The target is a stress-response A/B barrel domain-containing protein from Photorhabdus. The site addressed here is a mostly helical surface that mixes charged side chains with hydrophobic ones, and the binder is an antibody Fv.

Target sequence: MIRHILLLKFTPEIKEQQLMTIRDTAISMQYRINGISSVEWGGNVSSENKNKGFTHAITMTFDDHNAISSYLSHPVHDELKDLLIDSVDDIIVFDYEV

Starting design: VH: QVQLQESGPGLVKPSETLSLTCTVSGFSVTSHEQHWVRQAPGKGLEWLGVIDHDGSTVYNTPFTSRLTISVDTSKNQFSLKLSSVTAADTAVYYCARLVVLYFDHWGQGTLVTVSS VL: EIVLTQSPDFQSVTPKEKVTITCRASQSVLNHLHWYQQKPDQSPKLLIKHISELASGIPSRFSGSGSGTDFTLTINSLEAEDAATYYCQQGIILPVTFGQGTKLEIK

Predicted starting complex, target first:
């Protein structure tokens, strides 16, 4: 299984509706895309002050490397990128085998 | 201009196969989910199934034994075959494109009548 | 399967009045509840996406609200051209489902 993690640093101008649409679109992918076993969304709850301005995470679990490759070329991935392109100052992507 | 248009015979005999084609223009048939929805005269909308960008399909439960959705990327088309039709399959058939879980564009619809 | 239940099934209304249509989902659809308008002999037309976001070209007299399982379409100051059947839809979980429809007629 592959864990695909996105850490998100949003622009100060992001509106609540934009944030909710990004969250709900990401979460919906687990119900609709083959090879995704789970999608999680969360805000930072660490008190260590080490989040470096990244306030939210999307964590996706894929069945294998083929599933993540298919997702990256999937139209919904492009739609998620389009939702993010004007809302995000920076993204960290980190993948690891589970 | 994003456009979808249904084509096929308007009359099908009972027990035969209903066959329709949706021609898309203004986008690639593989860039989004392509769906079939039907509406019996005077009734509501009924979802039939979907073909995804990779050719994978999901069919609504009542149709799983009779329905085939396929894509022809070289013609920018996708199609519907519904076997063993009865009068209950008389409806207007729509093809539609799904974007972020809503249908942003629909074909104009084609009436298919199942009658001897 | 997610069942969407609309209310009312039919409503006859006076022009310029406010109309409210409800849609209740059998389980949460998050913000993925959408509304369509269908006039006689036409295909459905997207009216509202994501609960409250008007589709391009839709007049501001249309609005949507709600969350989770309970949703409302509102038409402020109804016009004659709004005589149509209205459907709610979810696609978060397959099969895609629609409400049974609400037909509006003008008195």
């Amino acid at each position: 299984m592959i864990r695909h993690i996105l850490l998100l640093k949003f622009t100060p101008e992001i509106k609540e509706q934009q944030l909710m649409t990004i969250r709900d679109t990401a979460i919906s992918m687990q119900y609709r895309i083959n090879g995704i076993s789970s999608v999680e969304w969360g805000g930072n709850v660490s008190s260590e002050n080490k989040n470096k301005g990244f306030t939210h995470a999307i964590t996706m679990t894929f069945d294998d490397h083929n599933a993540i490759s298919s997702y990256l070329s999937h139209p919904v991935h492009d739609e998620l990128k389009d939702l993010l392109i004007d809302s995000v100052d920076d993204i960290i992507v980190f993948d690891y085998e589970v | 201009q994003v456009q979808l248009q249904e084509s096929g015979p308007g009359l099908v005999k009972p027990s035969e196969t209903l066959s329709l084609t949706c021609t898309v223009s203004g986008f690639s048939v593989t860039s989004h989910e392509q769906h079939w929805v039907r509406q019996a005269p005077g009734k509501g909308l009924e979802w039939l199934g979907v073909i995804d960008h990779d050719g994978s399909t999901v069919y609504n439960t009542p149709f799983t034994s009779r329905l085939t959705i396929s894509v022809d990327t070289s013609k920018n088309q996708f199609s519907l075959k519904l076997s063993s039709v009865t009068a209950a399959d008389t409806a207007v058939y729509y093809c539609a494109r799904l974007v972020v879980l809503y249908f942003d564009h629909w074909g104009q619809g084609t009436l298919v009548t199942v009658s001897s | 399967e997610i069942v969407l239940t609309q209310s009312p099934d039919f409503q006859s209304v006076t022009p310029k009045e406010k109309v409210t249509i409800t849609c209740r989902a059998s389980q949460s659809v998050l913000n993925h509840l959408h509304w369509y308008q269908q006039k006689p002999d036409q295909s459905p037309k997207l009216l509202i996406k994501h609960i409250s976001e008007l589709a391009s070209g839709i007049p501001s007299r249309f609005s949507g609200s709600g969350s989770g399982t309970d949703f409302t379409l509102t038409i402020n100051s109804l016009e004659a051209e709004d005589a149509a059947t209205y459907y709610c839809q979810q696609g978060i979980i397959l099969p895609v489902t629609f409400g049974q429809g609400t037909k509006l007629e003008i008195k």

Numbering runs sequentially along each chain, without an antibody numbering scheme. Every structure and every effect on binding here comes from computational prediction, not measurement.

At the start, the light chain meets target D24, I27, S28 and Y31, while the heavy chain covers target T25, H74, P75 and E79. Both chains touch target R32. Each mutant is built on, and compared with, the best design so far, called the reference.

## Mutant 1: light-chain L94->I

Following L94->I, the target is predicted to be bound worse than by the reference. This CDR-L3 leucine rests against target R32, whereas the mutant has no reliable pose. Isoleucine branches closer to the backbone and may fit the arginine less comfortably.

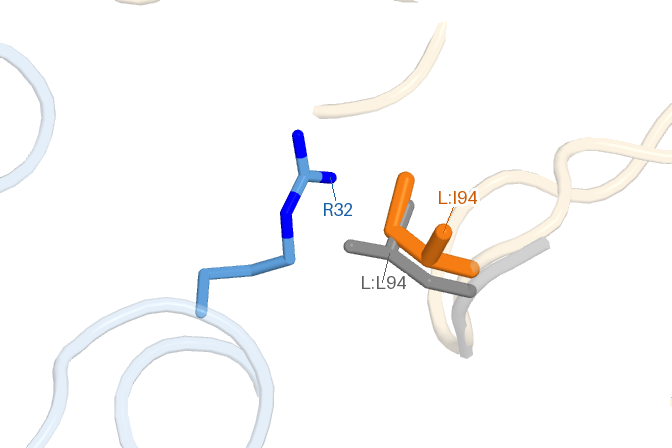
Light-chain L94->I beside target R32, with the old side chain gray, the new one orange and target residues blue. Throughout, dashed lines are the polar contacts of just the one model drawn; the text goes by what most predictions agree on, which may be fewer bonds.

## Mutant 2: light-chain N31->S

The N31->S variant looks like a better binder than the reference in the prediction. The CDR-L1 asparagine touches target D24 and hydrogen bonds to it through the backbone. Serine keeps both contacts and adds a side-chain hydrogen bond to D24, the likely source of the gain. This becomes the reference.

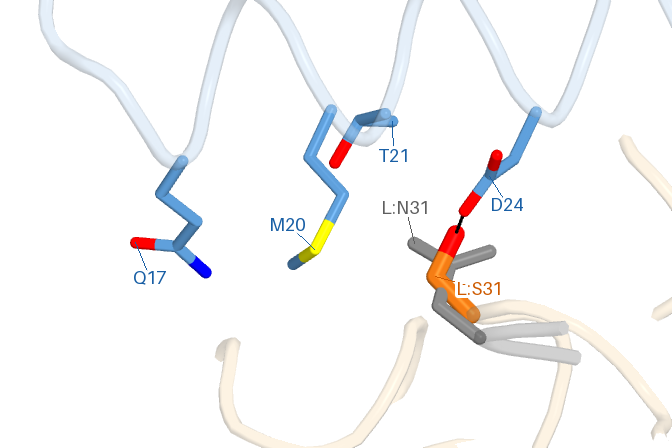
Light-chain N31->S with target Q17, M20, T21 and D24.

## Mutant 3: changes in both chains

Heavy-chain H32->N and V100->L with light-chain H32->F: essentially no change in predicted binding. Heavy-chain position 32 still only grazes target P75 and E79. Heavy-chain L100 keeps the contacts with target E79 and trades T25 for L83. Light-chain F32 lies against target D24, T25 and S28 but loses histidine's hydrogen bond to the D24 backbone. Gains and losses may cancel, and the reference stays.

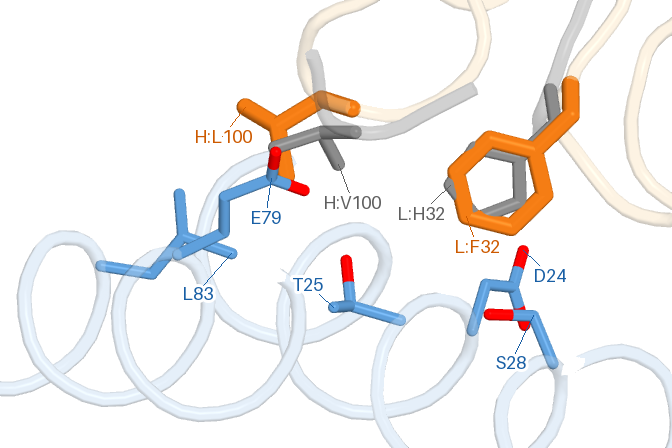
Light-chain H32->F and heavy-chain V100->L with target D24, T25, S28, E79 and L83.

## Mutant 4: heavy-chain L98->E

With L98->E, the antibody is expected to bind much less tightly. This CDR-H3 leucine only brushes target R32 and E79, and the mutant cannot be placed reliably, so contacts do not explain the drop. A new negative charge might disturb the loop or repel target E79.

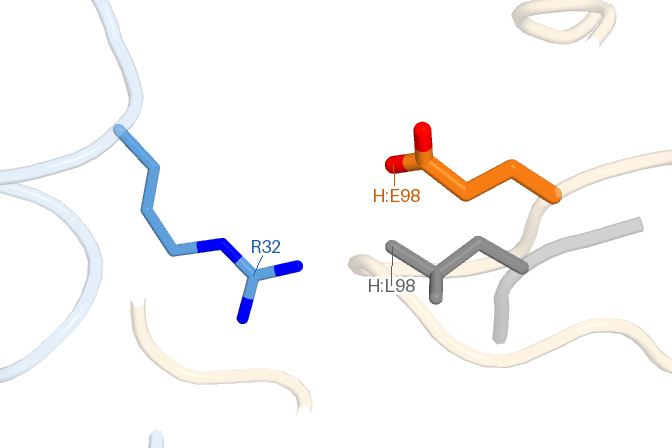
Heavy-chain L98->E with target R32.

## Mutant 5: light-chain H32->F

Against the target, H32->F alone is predicted to perform worse than the reference. Histidine touches target D24 and T25 and hydrogen bonds to the D24 backbone. The mutant's pose is uncertain, but phenylalanine's ring cannot make that bond, which suggests that polarity matters here.

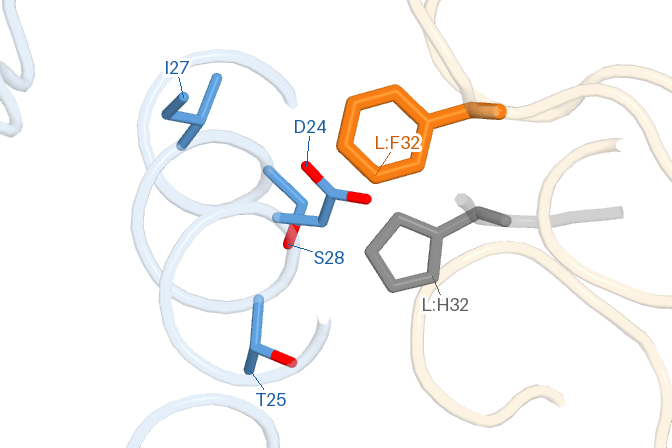
Light-chain H32->F with target D24, T25, I27 and S28.

## Mutant 6: heavy-chain E33->Y

Following E33->Y, predicted binding falls far below that of the reference. This CDR-H1 glutamate forms a salt bridge with target R32. No dependable pose emerges with tyrosine, which removes the charge and adds bulk. Either could be costly.

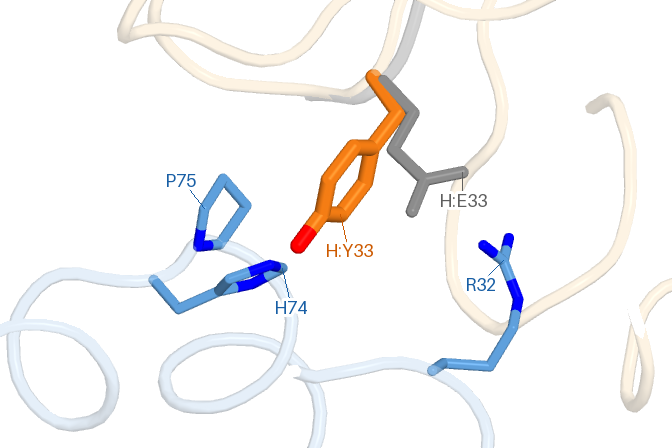
Heavy-chain E33->Y, laid onto the reference pose, with target R32, H74 and P75.

## Mutant 7: changes in CDR-H1 and CDR-L3

The variant with heavy-chain S31->A and E33->D plus light-chain L94->R is modelled as a far worse binder, with no settled pose. Heavy-chain S31 hardly reaches target P75, but the other two positions both contact target R32. Aspartate may be too short for the salt bridge, and the new arginine may repel R32, though the effects cannot be separated.

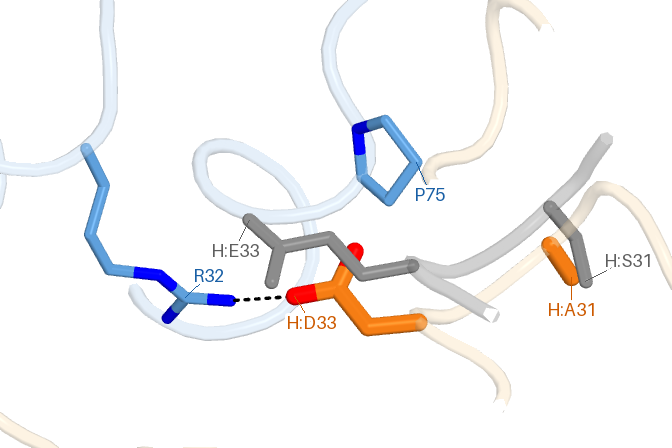
Heavy-chain E33->D and S31->A with target R32 and P75.

## Mutant 8: changes in CDR-L1 and CDR-L2

Light-chain L30->Y, H32->K and H50->Y: a far worse predicted binder. In the reference, light-chain L30 meets target D24 and I27, light-chain H32 meets target D24 and T25, and light-chain H50 meets target T21. Longer side chains may crowd this helix, but the pose is unreliable and no single change can be blamed.

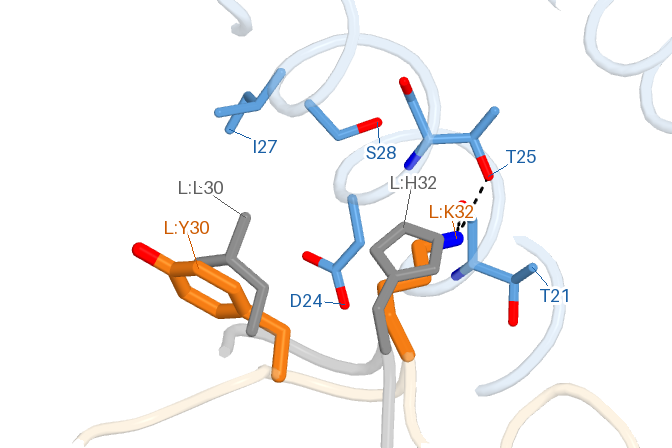
Light-chain H32->K and L30->Y with target T21, D24, T25, I27 and S28.

## Mutant 9: heavy-chain E33->W

With E33->W, binding is expected to be much weaker, and no clear pose remains. Tryptophan can stack against arginine, but here that apparently does not replace glutamate's salt bridge to target R32.

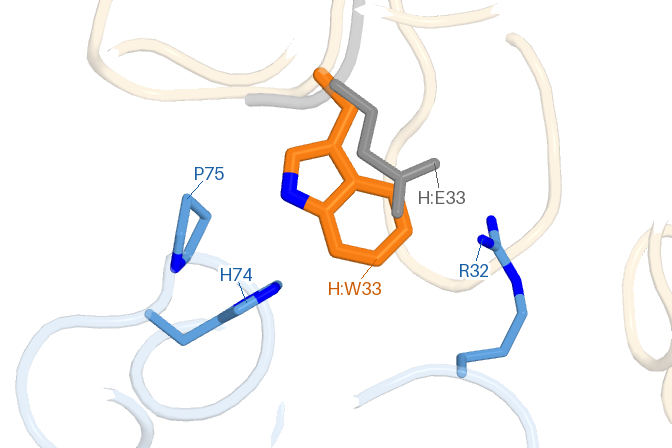
Heavy-chain E33->W, laid onto the reference pose, with target R32, H74 and P75.

## Mutant 10: light-chain L30->I

The L30->I variant performs far worse than the reference in the computation. Leucine sits against target D24 and I27, while the isoleucine mutant has no trustworthy placement. Since size and hydrophobicity hardly change, side-chain shape probably matters, either for the contact or for the loop's conformation.

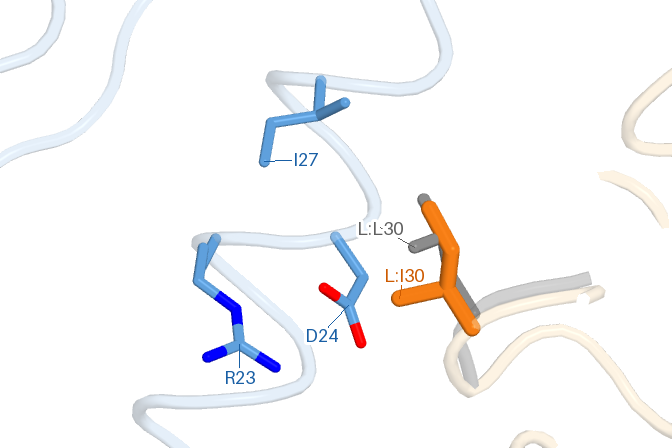
Light-chain L30->I with target R23, D24 and I27.

## Mutant 11: heavy-chain H53->L

Following H53->L, the target is expected to be bound less well than by the reference. This CDR-H2 histidine leans on target H74 and P75. Its flat ring may suit those two rings better than a branched leucine does, although the mutant's own contacts are uncertain.

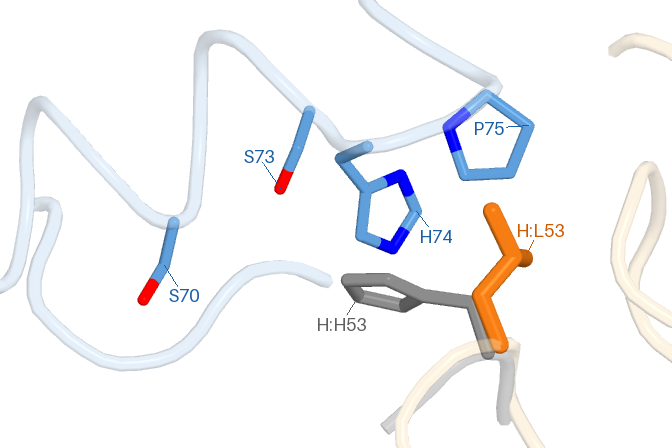
Heavy-chain H53->L with target S70, S73, H74 and P75.

## Mutant 12: heavy-chain E33->L

As modelled, E33->L looks like a far worse binder than the reference and lacks a reliable pose. Leucine is close to glutamate in size, so bulk alone is unlikely to explain the losses here. What it shares with tyrosine and tryptophan is the inability to form a salt bridge with target R32.

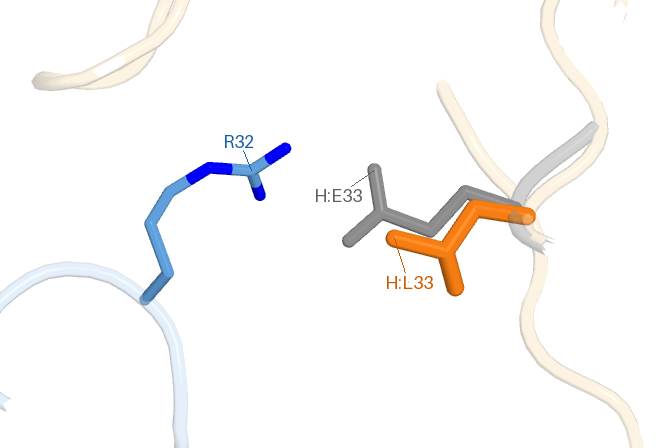
Heavy-chain E33->L, laid onto the reference pose, with target R32.

## Mutant 13: light-chain S31->F

S31->F: a much weaker binder, by prediction. The change removes the hydroxyl that bonds to target D24 and puts a large nonpolar ring in its place. The pose becomes uncertain, and both crowding and the lost bond are plausible causes.

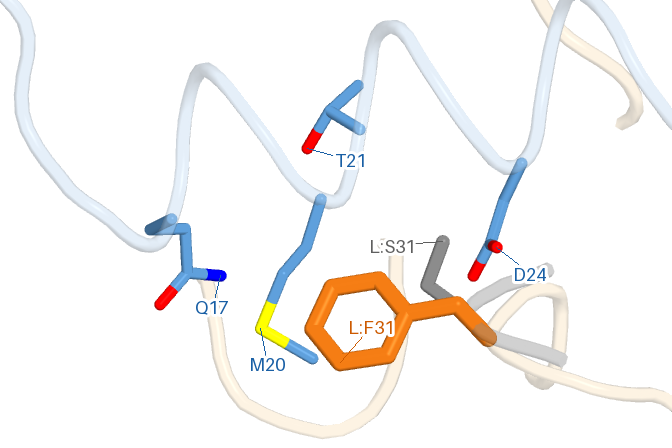
Light-chain S31->F with target Q17, M20, T21 and D24.

## Mutant 14: changes in CDR-H3 and CDR-L1

With heavy-chain V99->A and light-chain L30->F and S31->T, the antibody is expected to bind far less tightly. The valine only skims target E79 in the reference, while both light-chain residues contact target D24. Enlarging them may spoil that fit, but there is no dependable pose and none of these changes is tested alone.

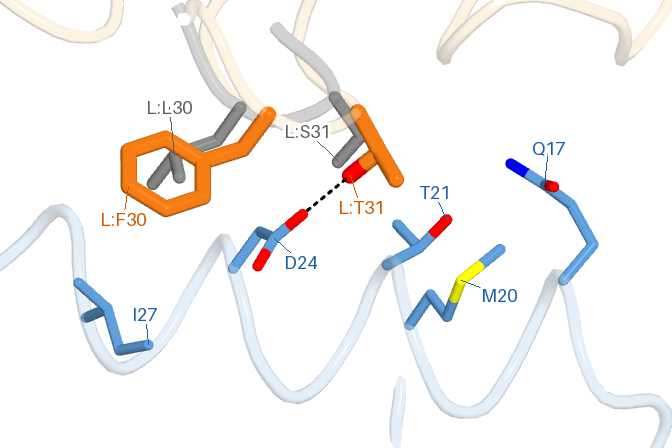
Light-chain S31->T and L30->F with target Q17, M20, T21, D24 and I27.

## Mutant 15: heavy-chain V100->L

Against the target, V100->L alone is predicted to perform far better than the reference. Like valine, this CDR-H3 leucine touches target E79 and bonds to it through the backbone, but it gives up target T25. These contacts do not explain so large a gain. In mutant 3, the benefit may have been masked by light-chain H32->F, which is unfavorable alone. This mutant becomes the reference.

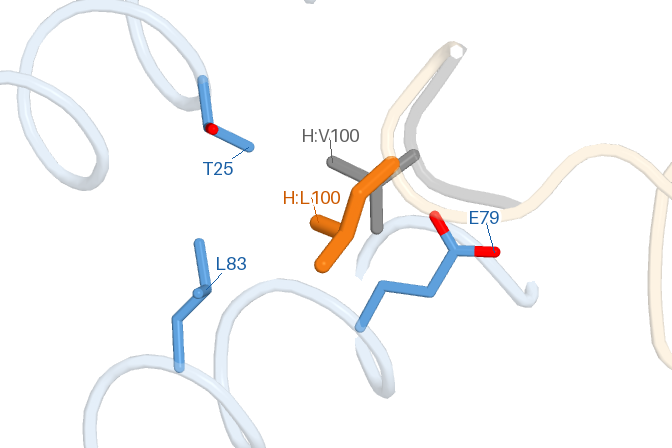
Heavy-chain V100->L with target T25, E79 and L83.

## Mutant 16: changes in CDR-L2 and CDR-L3

Following light-chain H50->N, G91->A and I93->L, the target is predicted to be bound better than by the reference. Light-chain L93 settles against target Y31, where the reference's isoleucine has no steady contact, and light-chain A91 keeps glycine's backbone hydrogen bond to target R32. Light-chain N50 only grazes target Q17 and T21, giving up a backbone bond to the first and packing against the second.

Elsewhere, heavy-chain H32 now rests on target E79, and light-chain H32 gains a hydrogen bond to target S28. No single change can take the credit, and all three are kept.

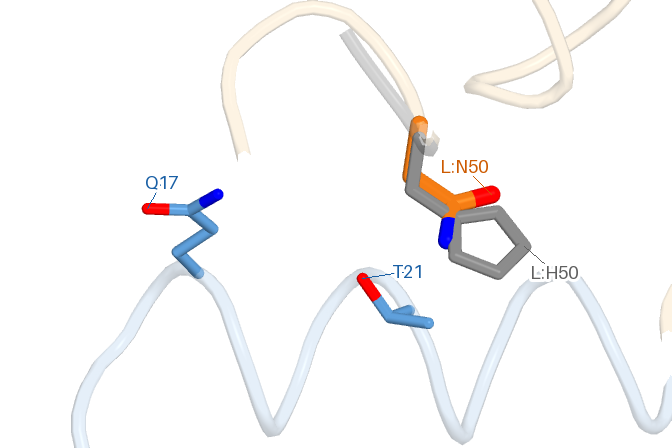
Light-chain H50->N with target Q17 and T21.

## The best design

Mutant 16 is the best of the series, carrying heavy-chain V100->L and light-chain N31->S, H50->N, G91->A and I93->L. It is predicted to bind far better than the start, with moderate confidence in the modelled interface.

Final design: VH: QVQLQESGPGLVKPSETLSLTCTVSGFSVTSHEQHWVRQAPGKGLEWLGVIDHDGSTVYNTPFTSRLTISVDTSKNQFSLKLSSVTAADTAVYYCARLVLLYFDHWGQGTLVTVSS VL: EIVLTQSPDFQSVTPKEKVTITCRASQSVLSHLHWYQQKPDQSPKLLIKNISELASGIPSRFSGSGSGTDFTLTINSLEAEDAATYYCQQAILLPVTFGQGTKLEIK

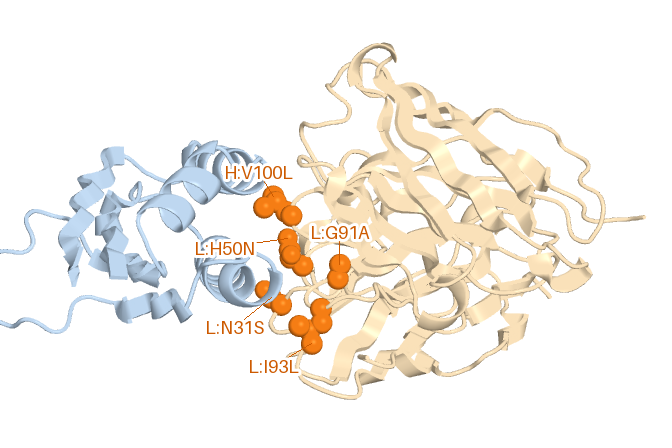
The whole final complex, with the target pale blue, the binder pale orange and side chains that differ from the start as orange spheres.

## What this target wants

Around target R32, the predictions favor a glutamate at heavy-chain 33 for the salt bridge, with leucines at heavy-chain 101 and light-chain 94 alongside. Around target D24, they favor leucine at light-chain 30, a small hydrogen-bonding serine at 31 and a polar histidine ring at 32. Leucine is preferred over valine at heavy-chain 100, facing target E79, and histidine over leucine at heavy-chain 53, facing target H74 and P75. Hydrophobic light-chain I92 and L93 cover target Y31, though neither is tested alone.

The predictions argue against removing the charge at heavy-chain 33, adding a negative one at heavy-chain 98, or placing phenylalanine at light-chain 31 or 32. Even isoleucine is disfavored at light-chain 30 and 94, where shape appears to matter as well as hydrophobicity.